Designing a minibinder against papillomavirus protein E6

The target is protein E6 from Papillomaviridae: MDLQQSPTPVTITEYCNTFGFSLKDIRLPCTFCRFYLTIQDLASFELKQFRLLWKGPFCYACCRSCMRLTAAFEVRKHYQCSCSCLFLEDLLGRPLQHIPMRCLLCLALLDYAEKLQHFCVREDFVLVRGNWRGYCRNCIRKE

The starting design is a minibinder of 65 residues: MSDYEEARAILERKYAKNGDSTFILLLVQMDMLEEAGNEELYPEFVEAARENDEEKMLEIIERFR

Here is the predicted structure of the unmutated complex.
Amino acid sequence: MDLQQSPTPVTITEYCNTFGFSLKDIRLPCTFCRFYLTIQDLASFELKQFRLLWKGPFCYACCRSCMRLTAAFEVRKHYQCSCSCLFLEDLLGRPLQHIPMRCLLCLALLDYAEKLQHFCVREDFVLVRGNWRGYCRNCIRKE
Amino acid sequence: MSDYEEARAILERKYAKNGDSTFILLLVQMDMLEEAGNEELYPEFVEAARENDEEKMLEIIERFR
Repeated sequence: MDLQQSPTPVTITEYCNTFGFSLKDIRLPCTFCRFYLTIQDLASFELKQFRLLWKGPFCYACCRSCMRLTAAFEVRKHYQCSCSCLFLEDLLGRPLQHIPMRCLLCLALLDYAEKLQHFCVREDFVLVRGNWRGYCRNCIRKE
Repeated sequence: MSDYEEARAILERKYAKNGDSTFILLLVQMDMLEEAGNEELYPEFVEAARENDEEKMLEIIERFR
């Protein structure tokens, strides 16, 4: 393990590599509820590509429940507008595939297929705090 | 503009440009402190935000948890 000159890890994979842990062995608290993340929470955090939060030697992530509460809170506080899925590419002047987008409900990063599914169900994209959101395949058709 | 509002604006400006979601969790924590009604910590927080010092920002937030 090389800790000298090493940057502070910001992903769970980097954390495990830096400190020599396997995923099943690490104990990271949620920054909001302070309970330790389950293995499923750790996997979700990693897949969603969030950065770890550090306070000195203490490291935090975010569990799935608090992530959904965070998403809902952010929409309630920072909703800006909605745009028809048929119009967003023209509005932004770029292809949908290249518009970065997270899920409105769970903050998962959307792949291109998830963005295209909005055309099938005629669901709008939503602007929240300057970032466009949609629904991932697990959350689409939830209201 | 309060120091809380200035710090939030700094982070939102950084966040809005690119889908860089690094700051979502910090921004929500700031929003929750605002709803709790106390922004007295924020001159130090504004400086940390200007310096892009995420560790310091979290340290300051934790003082009120």

All structures and binding outcomes here are computed predictions, with no affinity measurements behind them.

The first design swaps Tyr15 to Phe in the binder's first helix, and it comes out behind the start in the prediction. Tyr15 lies against target Arg129 and Asn131 and hydrogen bonds to Arg133. Phe keeps the ring but lacks the hydroxyl, so the loss of that bond is a plausible cause, although the new complex is too uncertain to show it.

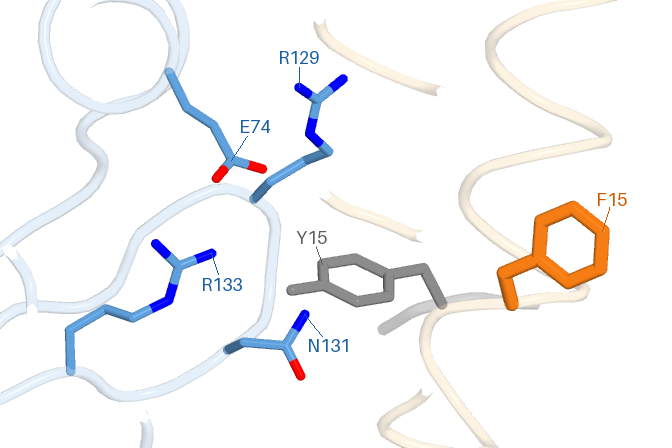
Binder Tyr15 to Phe, overlaid on the earlier pose, with the old side chain gray, the new one orange and target Arg129, Asn131 and Arg133 blue. Each close-up shows one of several predicted models, with close polar atoms joined by dashes; the text counts only contacts that most of the models share.

Swapping Ile24 to Met and Leu25 to Ala, both in the binder's second helix, gives a poorer predicted binder than the start. Ile24 originally touches target Leu107, while Leu25 sits among Phe32, Leu53 and Cys62. No reliable binding geometry emerges. Ala probably leaves that hydrophobic patch underfilled, but its effect cannot be separated from that of Met.

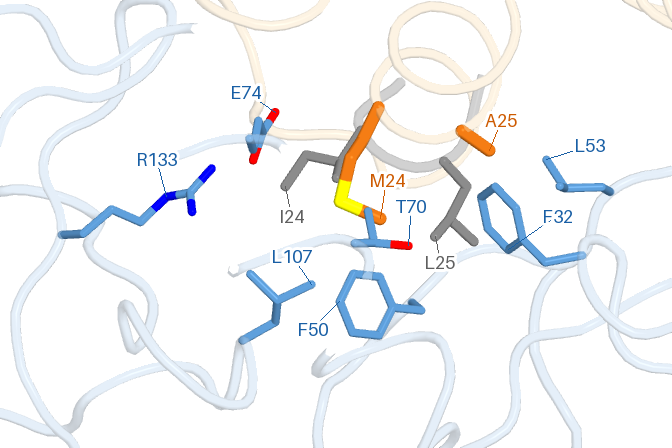
Binder Ile24 to Met and Leu25 to Ala, with target Phe32, Leu53 and Leu107.

The next design changes binder Glu12 to Lys and Glu35 to Pro, and predicted binding is weaker. In the start, Glu12 on the first helix forms a salt bridge with target Arg129, and Glu35 on the second pairs with target Arg76 and Lys77. The new contacts are unresolved, but either swap could hurt: Lys brings like charges together, and Pro removes an acid while tending to disrupt a helix.

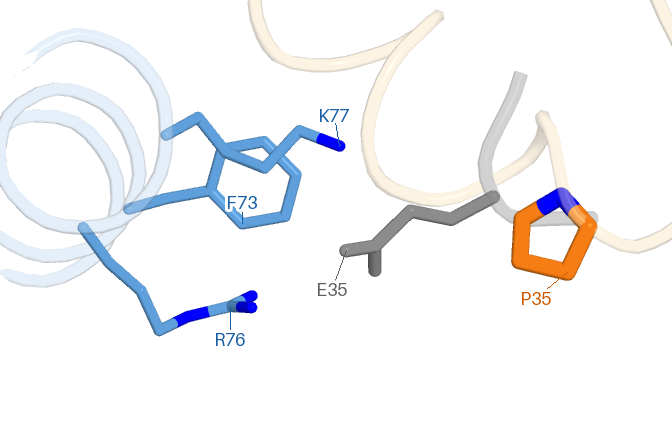
Binder Glu35 to Pro, overlaid on the earlier pose beside target Phe73, Arg76 and Lys77.

Changing binder Ile24 to Asn leaves predicted binding about level, and the start remains the best design so far. Hydrophobic contact with target Leu107 gives way to a hydrogen bond with Glu74. The binder also shifts, so that its second helix gains contacts with target Leu69, Thr70 and Glu74 while its Glu12 and Tyr15 lose hold of target Arg129. The gains and losses appear to cancel.

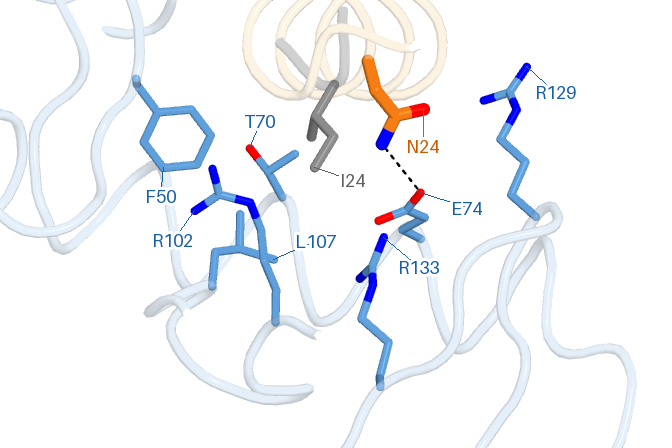
Binder Ile24 to Asn, with target Thr70, Glu74, Leu107 and Arg129.

Together, the swaps Asp31 to Val and Leu58 to Gln are predicted to destabilize the complex. Asp31, on the binder's second helix, hydrogen bonds to target His78 and pairs with Arg129. Leu58, on the fourth helix, rests on target Leu53 and Trp54. The variant cannot be placed with confidence, but Val cannot make the acid's polar bonds and Gln is less suited to hydrophobic packing, so both may contribute.

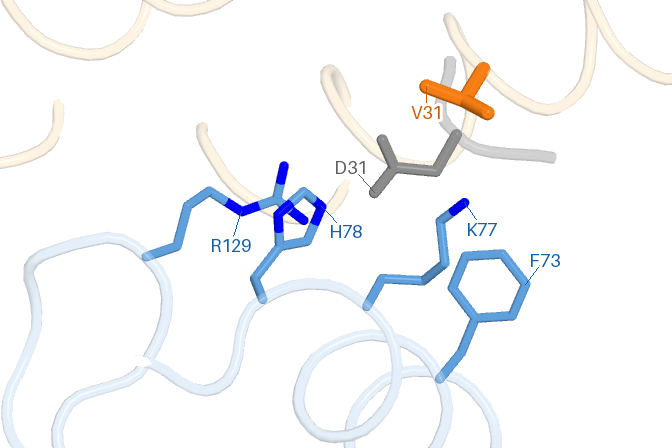
Binder Asp31 to Val, overlaid on the earlier pose near target Phe73, His78 and Arg129.

With Glu55 changed to Leu in the binder's fourth helix, the design falls behind the start in the prediction. Glu55 hydrogen bonds to the backbone of target Gly56. A Leu side chain cannot do so, which suggests that this site prefers a polar group, though where Leu would settle is unclear.

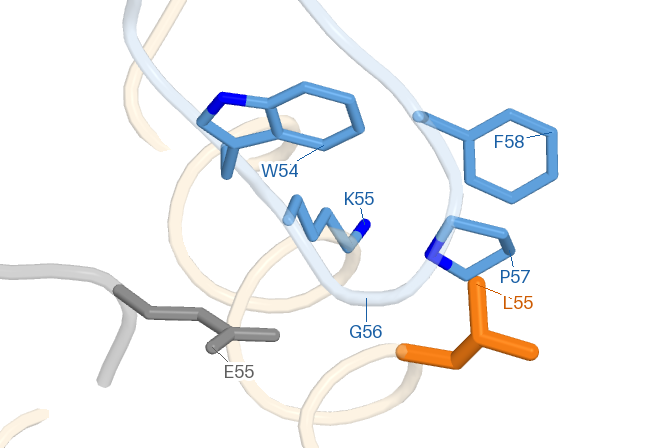
Binder Glu55 to Leu, overlaid on the earlier pose near target Trp54, Lys55 and Gly56.

Farther along that helix, swapping Glu62 to Thr weakens predicted binding. Binder Glu62 forms a salt bridge with target Arg34 and lies against Lys55. The new arrangement is uncertain, but Thr is short, neutral and less favorable in a helix, so it probably gives up the bridge with little in return.

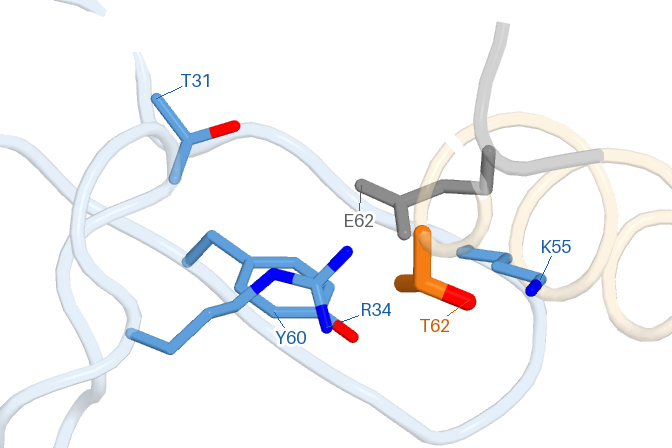
Binder Glu62 to Thr, overlaid on the earlier pose beside target Arg34 and Lys55.

A design combining Asn18 to Asp with Asp31 to Ala is a poorer predicted binder than the start. Binder Asn18 lies in a loop and has no lasting contact with the target, whereas Asp31 engages target Phe73, His78 and Arg129. No dependable structure results. Losing the acid at position 31 is again a likely cause, although the new loop charge may also matter.

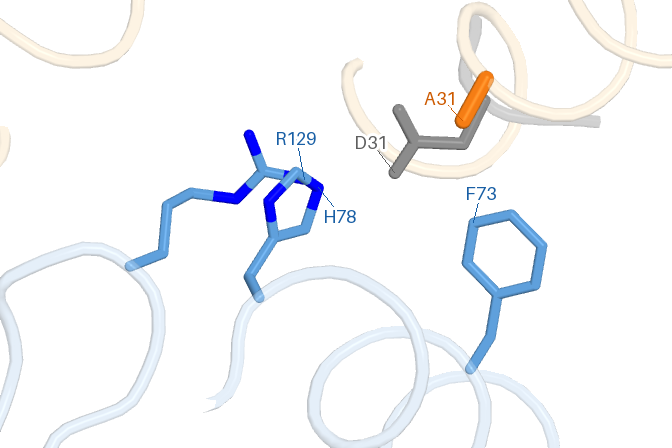
Binder Asp31 to Ala, with target Phe73, His78 and Arg129.

Swapping Ile24 to Lys and Leu26 to Trp in the binder's second helix is predicted to destabilize the complex. Ile24 contacts target Leu107, while Leu26 has no consistent target partner. Lys may be unwelcome near the target's arginines, or bulky Trp may disturb the binder's own packing. The modelled complex is too doubtful to decide between these readings.

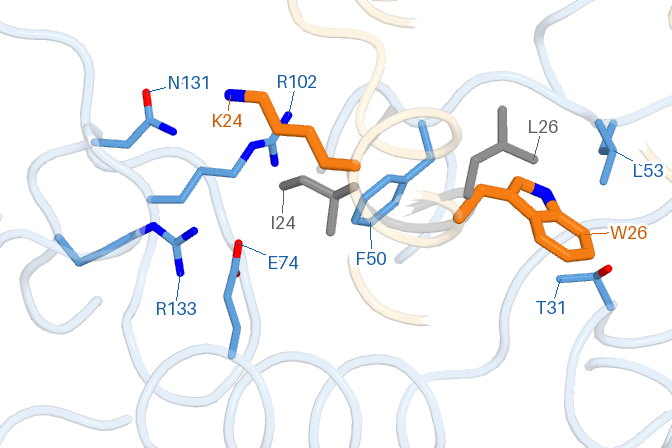
Binder Ile24 to Lys and Leu26 to Trp, with target Phe50, Leu53, Glu74, Arg102 and Arg133.

The next design swaps Glu55 to Asp and Leu58 to Trp in the binder's fourth helix, and it comes out ahead in the prediction. The shorter Asp55 loses the bond to target Gly56 and only grazes Trp54. Where Leu58 met target Leu53 and Trp54, Trp58 covers Leu53 and Lys55, and binder Glu62 gains a salt bridge to that lysine. The broad indole ring may suit the hydrocarbon parts of these side chains well enough to outweigh some packing lost elsewhere. Both swaps carry forward in the best design so far.

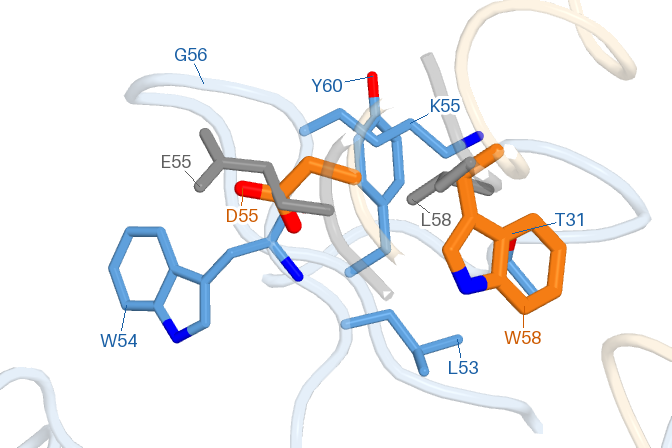
Binder Leu58 to Trp and Glu55 to Asp, with target Leu53, Trp54, Lys55 and Gly56.

On this background, changing binder Tyr15 to Arg and Leu25 to Tyr makes predicted binding much weaker. Beforehand, Tyr15 touches target Asn131, and Leu25 nestles against target Phe32 and Phe50. The new contacts cannot be read reliably. Arg may be repelled by nearby target arginines, and Tyr may be too large and polar for the leucine's site.

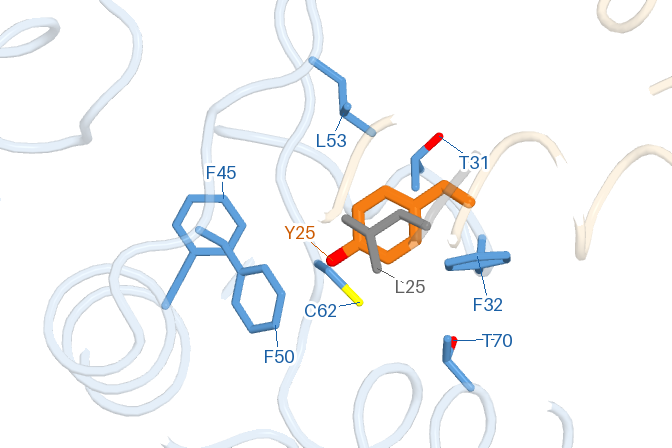
Binder Leu25 to Tyr, among target Phe32, Phe45, Phe50, Leu53 and Cys62.

Swapping Ser21 to Gly and Asp31 to Glu in the second helix yields a far better predicted binder. Gly21 gives up the serine's hydrogen bond to target Arg102 and merely brushes that residue and Phe50. Glu31 keeps the bonds to target His78 and Arg129, and now lies against Phe73 and His78 instead of Phe73 and Lys77. Elsewhere, binder Ile24 regains target Leu107 and binder Gln29 bonds to the backbone of target Thr31. The longer acid may reach its partners more comfortably, or Gly may let the helix seat better, but neither is tested alone. Both join the best design so far.

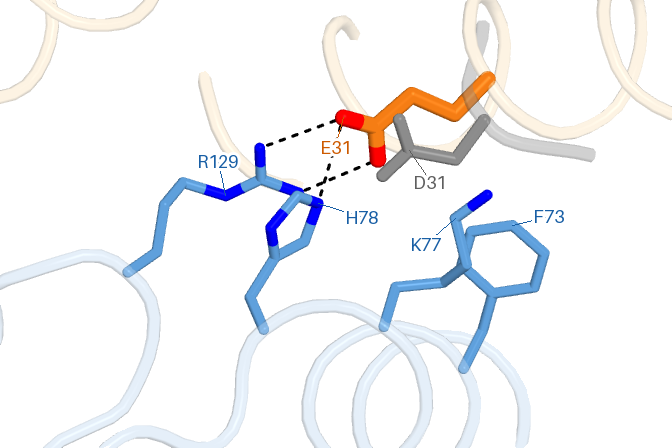
Binder Asp31 to Glu, with target Phe73, Lys77, His78 and Arg129.

In the same helix, changing Leu27 to Gln and Glu35 to Arg puts the design far behind in the prediction. Binder Leu27 lies along target Arg129, and Glu35 pairs with target Arg76 and Lys77. Although no trustworthy arrangement is found, Arg35 would be expected to turn attraction into repulsion, and Gln may pack less well than Leu.

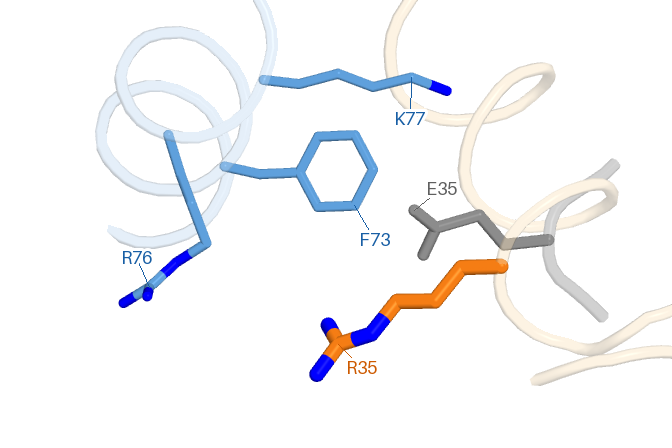
Binder Glu35 to Arg, with target Phe73, Arg76 and Lys77.

The swaps Asp20 to Trp and Glu31 to Arg are predicted to destabilize the complex greatly. Asp20, in the loop before the binder's second helix, forms a salt bridge with target Arg51, as Glu31 does with target Arg129. The variant's placement is uncertain, but each swap takes an acid away from an arginine, and Arg31 probably adds repulsion.

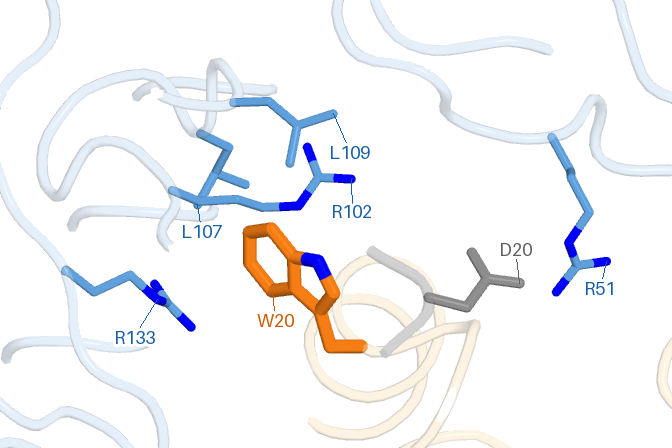
Binder Asp20 to Trp, overlaid on the earlier pose near target Arg51 and Arg102.

In that same loop, swapping Gly19 to Met strengthens predicted binding. Binder Gly19 has no stable contact with the target. Met reaches target Pro100 and Met101, and a backbone hydrogen bond forms with Arg102. Binder Ile24 and Val28 also pick up contact with target Glu74. The flexible, nonpolar side chain seems to extend the interface onto an unused patch, and it is kept in the best design so far.

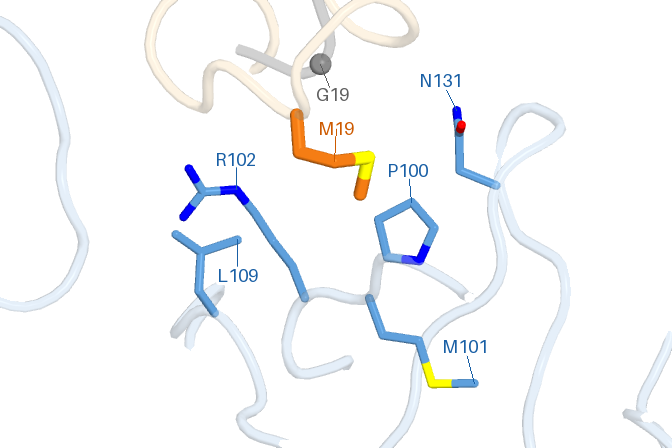
Binder Gly19 to Met, with target Pro100, Met101 and Arg102.

A design with Ala9 changed to Arg and Thr22 to Ile is a poorer predicted binder. Position 9, on the binder's first helix, makes no persistent target contact with either side chain. On the second helix, Ile22 keeps the threonine's packing against target Arg51 and Leu53 but loses its hydrogen bond to the Arg51 backbone. The missing hydroxyl is the likelier explanation.

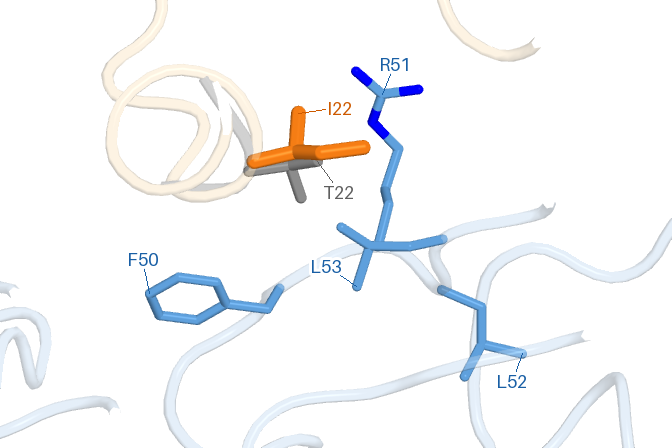
Binder Thr22 to Ile, with target Phe50, Arg51, Leu52 and Leu53.

When binder Trp58 is swapped back to Leu, predicted binding is far weaker. Trp spans target Thr31, Leu53 and Lys55, whereas Leu touches only Tyr60. Binder Asp55 gains a bond to target Gly56, but binder Gln29 loses its bond to target Thr31. This single swap isolates the value of Trp58 on the present background, where its large ring probably steadies neighboring contacts as well as making its own.

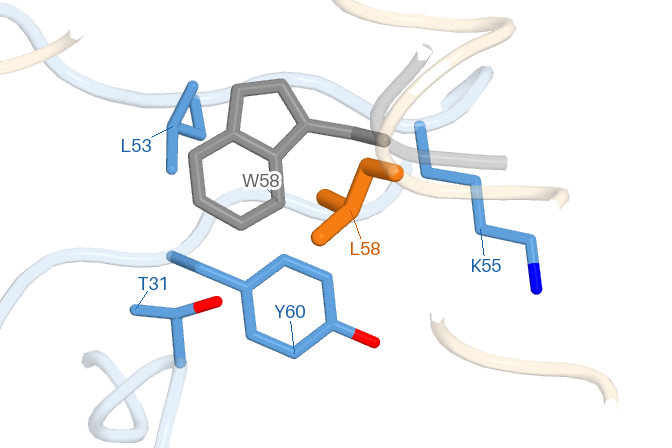
Binder Trp58 to Leu, with target Thr31, Leu53, Lys55 and Tyr60.

Pairing Thr22 to Ile with Glu39 to Lys gives a design that comes out behind in the prediction. Position 39, on the binder's third helix, has no regular target partner before or after, while Ile22 again loses the bond to the backbone of target Arg51. The repeated result points toward the threonine hydroxyl, although both designs also make the binder more positive, which could matter against this basic surface.

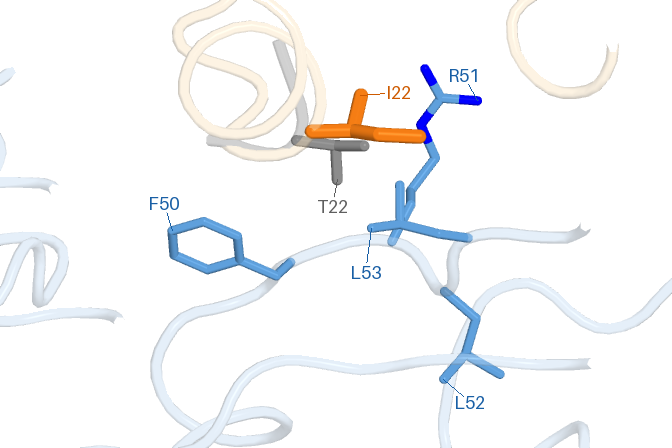
Binder Thr22 to Ile, beside the target stretch from Phe50 to Leu53.

Swapping Gln29 to Ile in the second helix produces a much poorer predicted binder. Both side chains touch target Phe32, but only Gln hydrogen bonds to the backbone of target Thr31. Binder Glu35 also loses its salt bridge with target Arg76, and binder Ile24 and Val28 lose target Glu74. The amide may therefore help hold the whole helix in position.

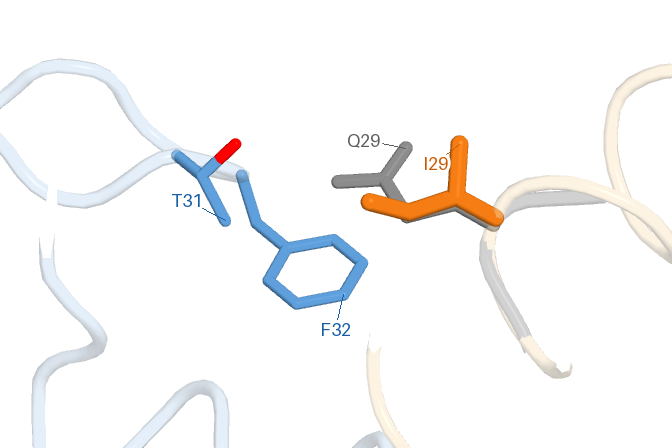
Binder Gln29 to Ile, with target Thr31 and Phe32.

The best design overall carries Gly19 to Met, Ser21 to Gly, Asp31 to Glu, Glu55 to Asp and Leu58 to Trp. It comes out far ahead of the start in the prediction, and its interface is modelled with confidence.

Its sequence is: MSDYEEARAILERKYAKNMDGTFILLLVQMEMLEEAGNEELYPEFVEAARENDEDKMWEIIERFR

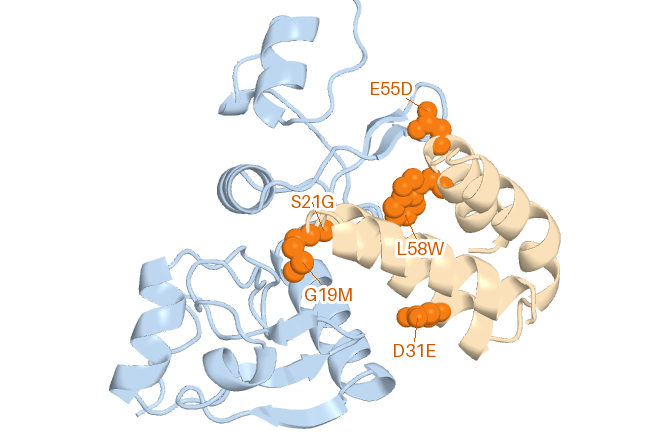
The whole final complex, with the target pale blue, the binder pale orange and the side chains that differ from the start as orange spheres.

Against E6, the predictions favor a binder whose second helix sets hydrophobic side chains, Leu25, Val28 and Met32, along the surface formed by target Phe32, Phe50 and Phe73. They also favor extending that packing, with a large aromatic residue at binder position 58 over target Leu53 and Lys55, and Met at position 19 against target Pro100 and Met101. Binder position 24 is more forgiving, accepting Asn as well as Ile.

Around this center, the preferred binder answers the target's positive charges with acids: its Glu12 and Glu31 face target Arg129, its Asp20 and Glu54 face Arg51, its Glu35 faces Arg76 and Lys77, and its Glu62 faces Arg34 and Lys55. Glu31 is favored in combination with Gly21. Side chains that hydrogen bond to the target backbone also appear valuable, most clearly binder Gln29 and probably Thr22.

The predictions argue against removing the hydroxyl of binder Tyr15, placing Ile at 29, Leu at 55 or Thr at 62, and shrinking Trp58. Designs that replace Leu25 with a much smaller or larger residue, or that remove or reverse the charges at positions 12, 20, 31 and 35, also fall behind, though that evidence comes only from paired swaps.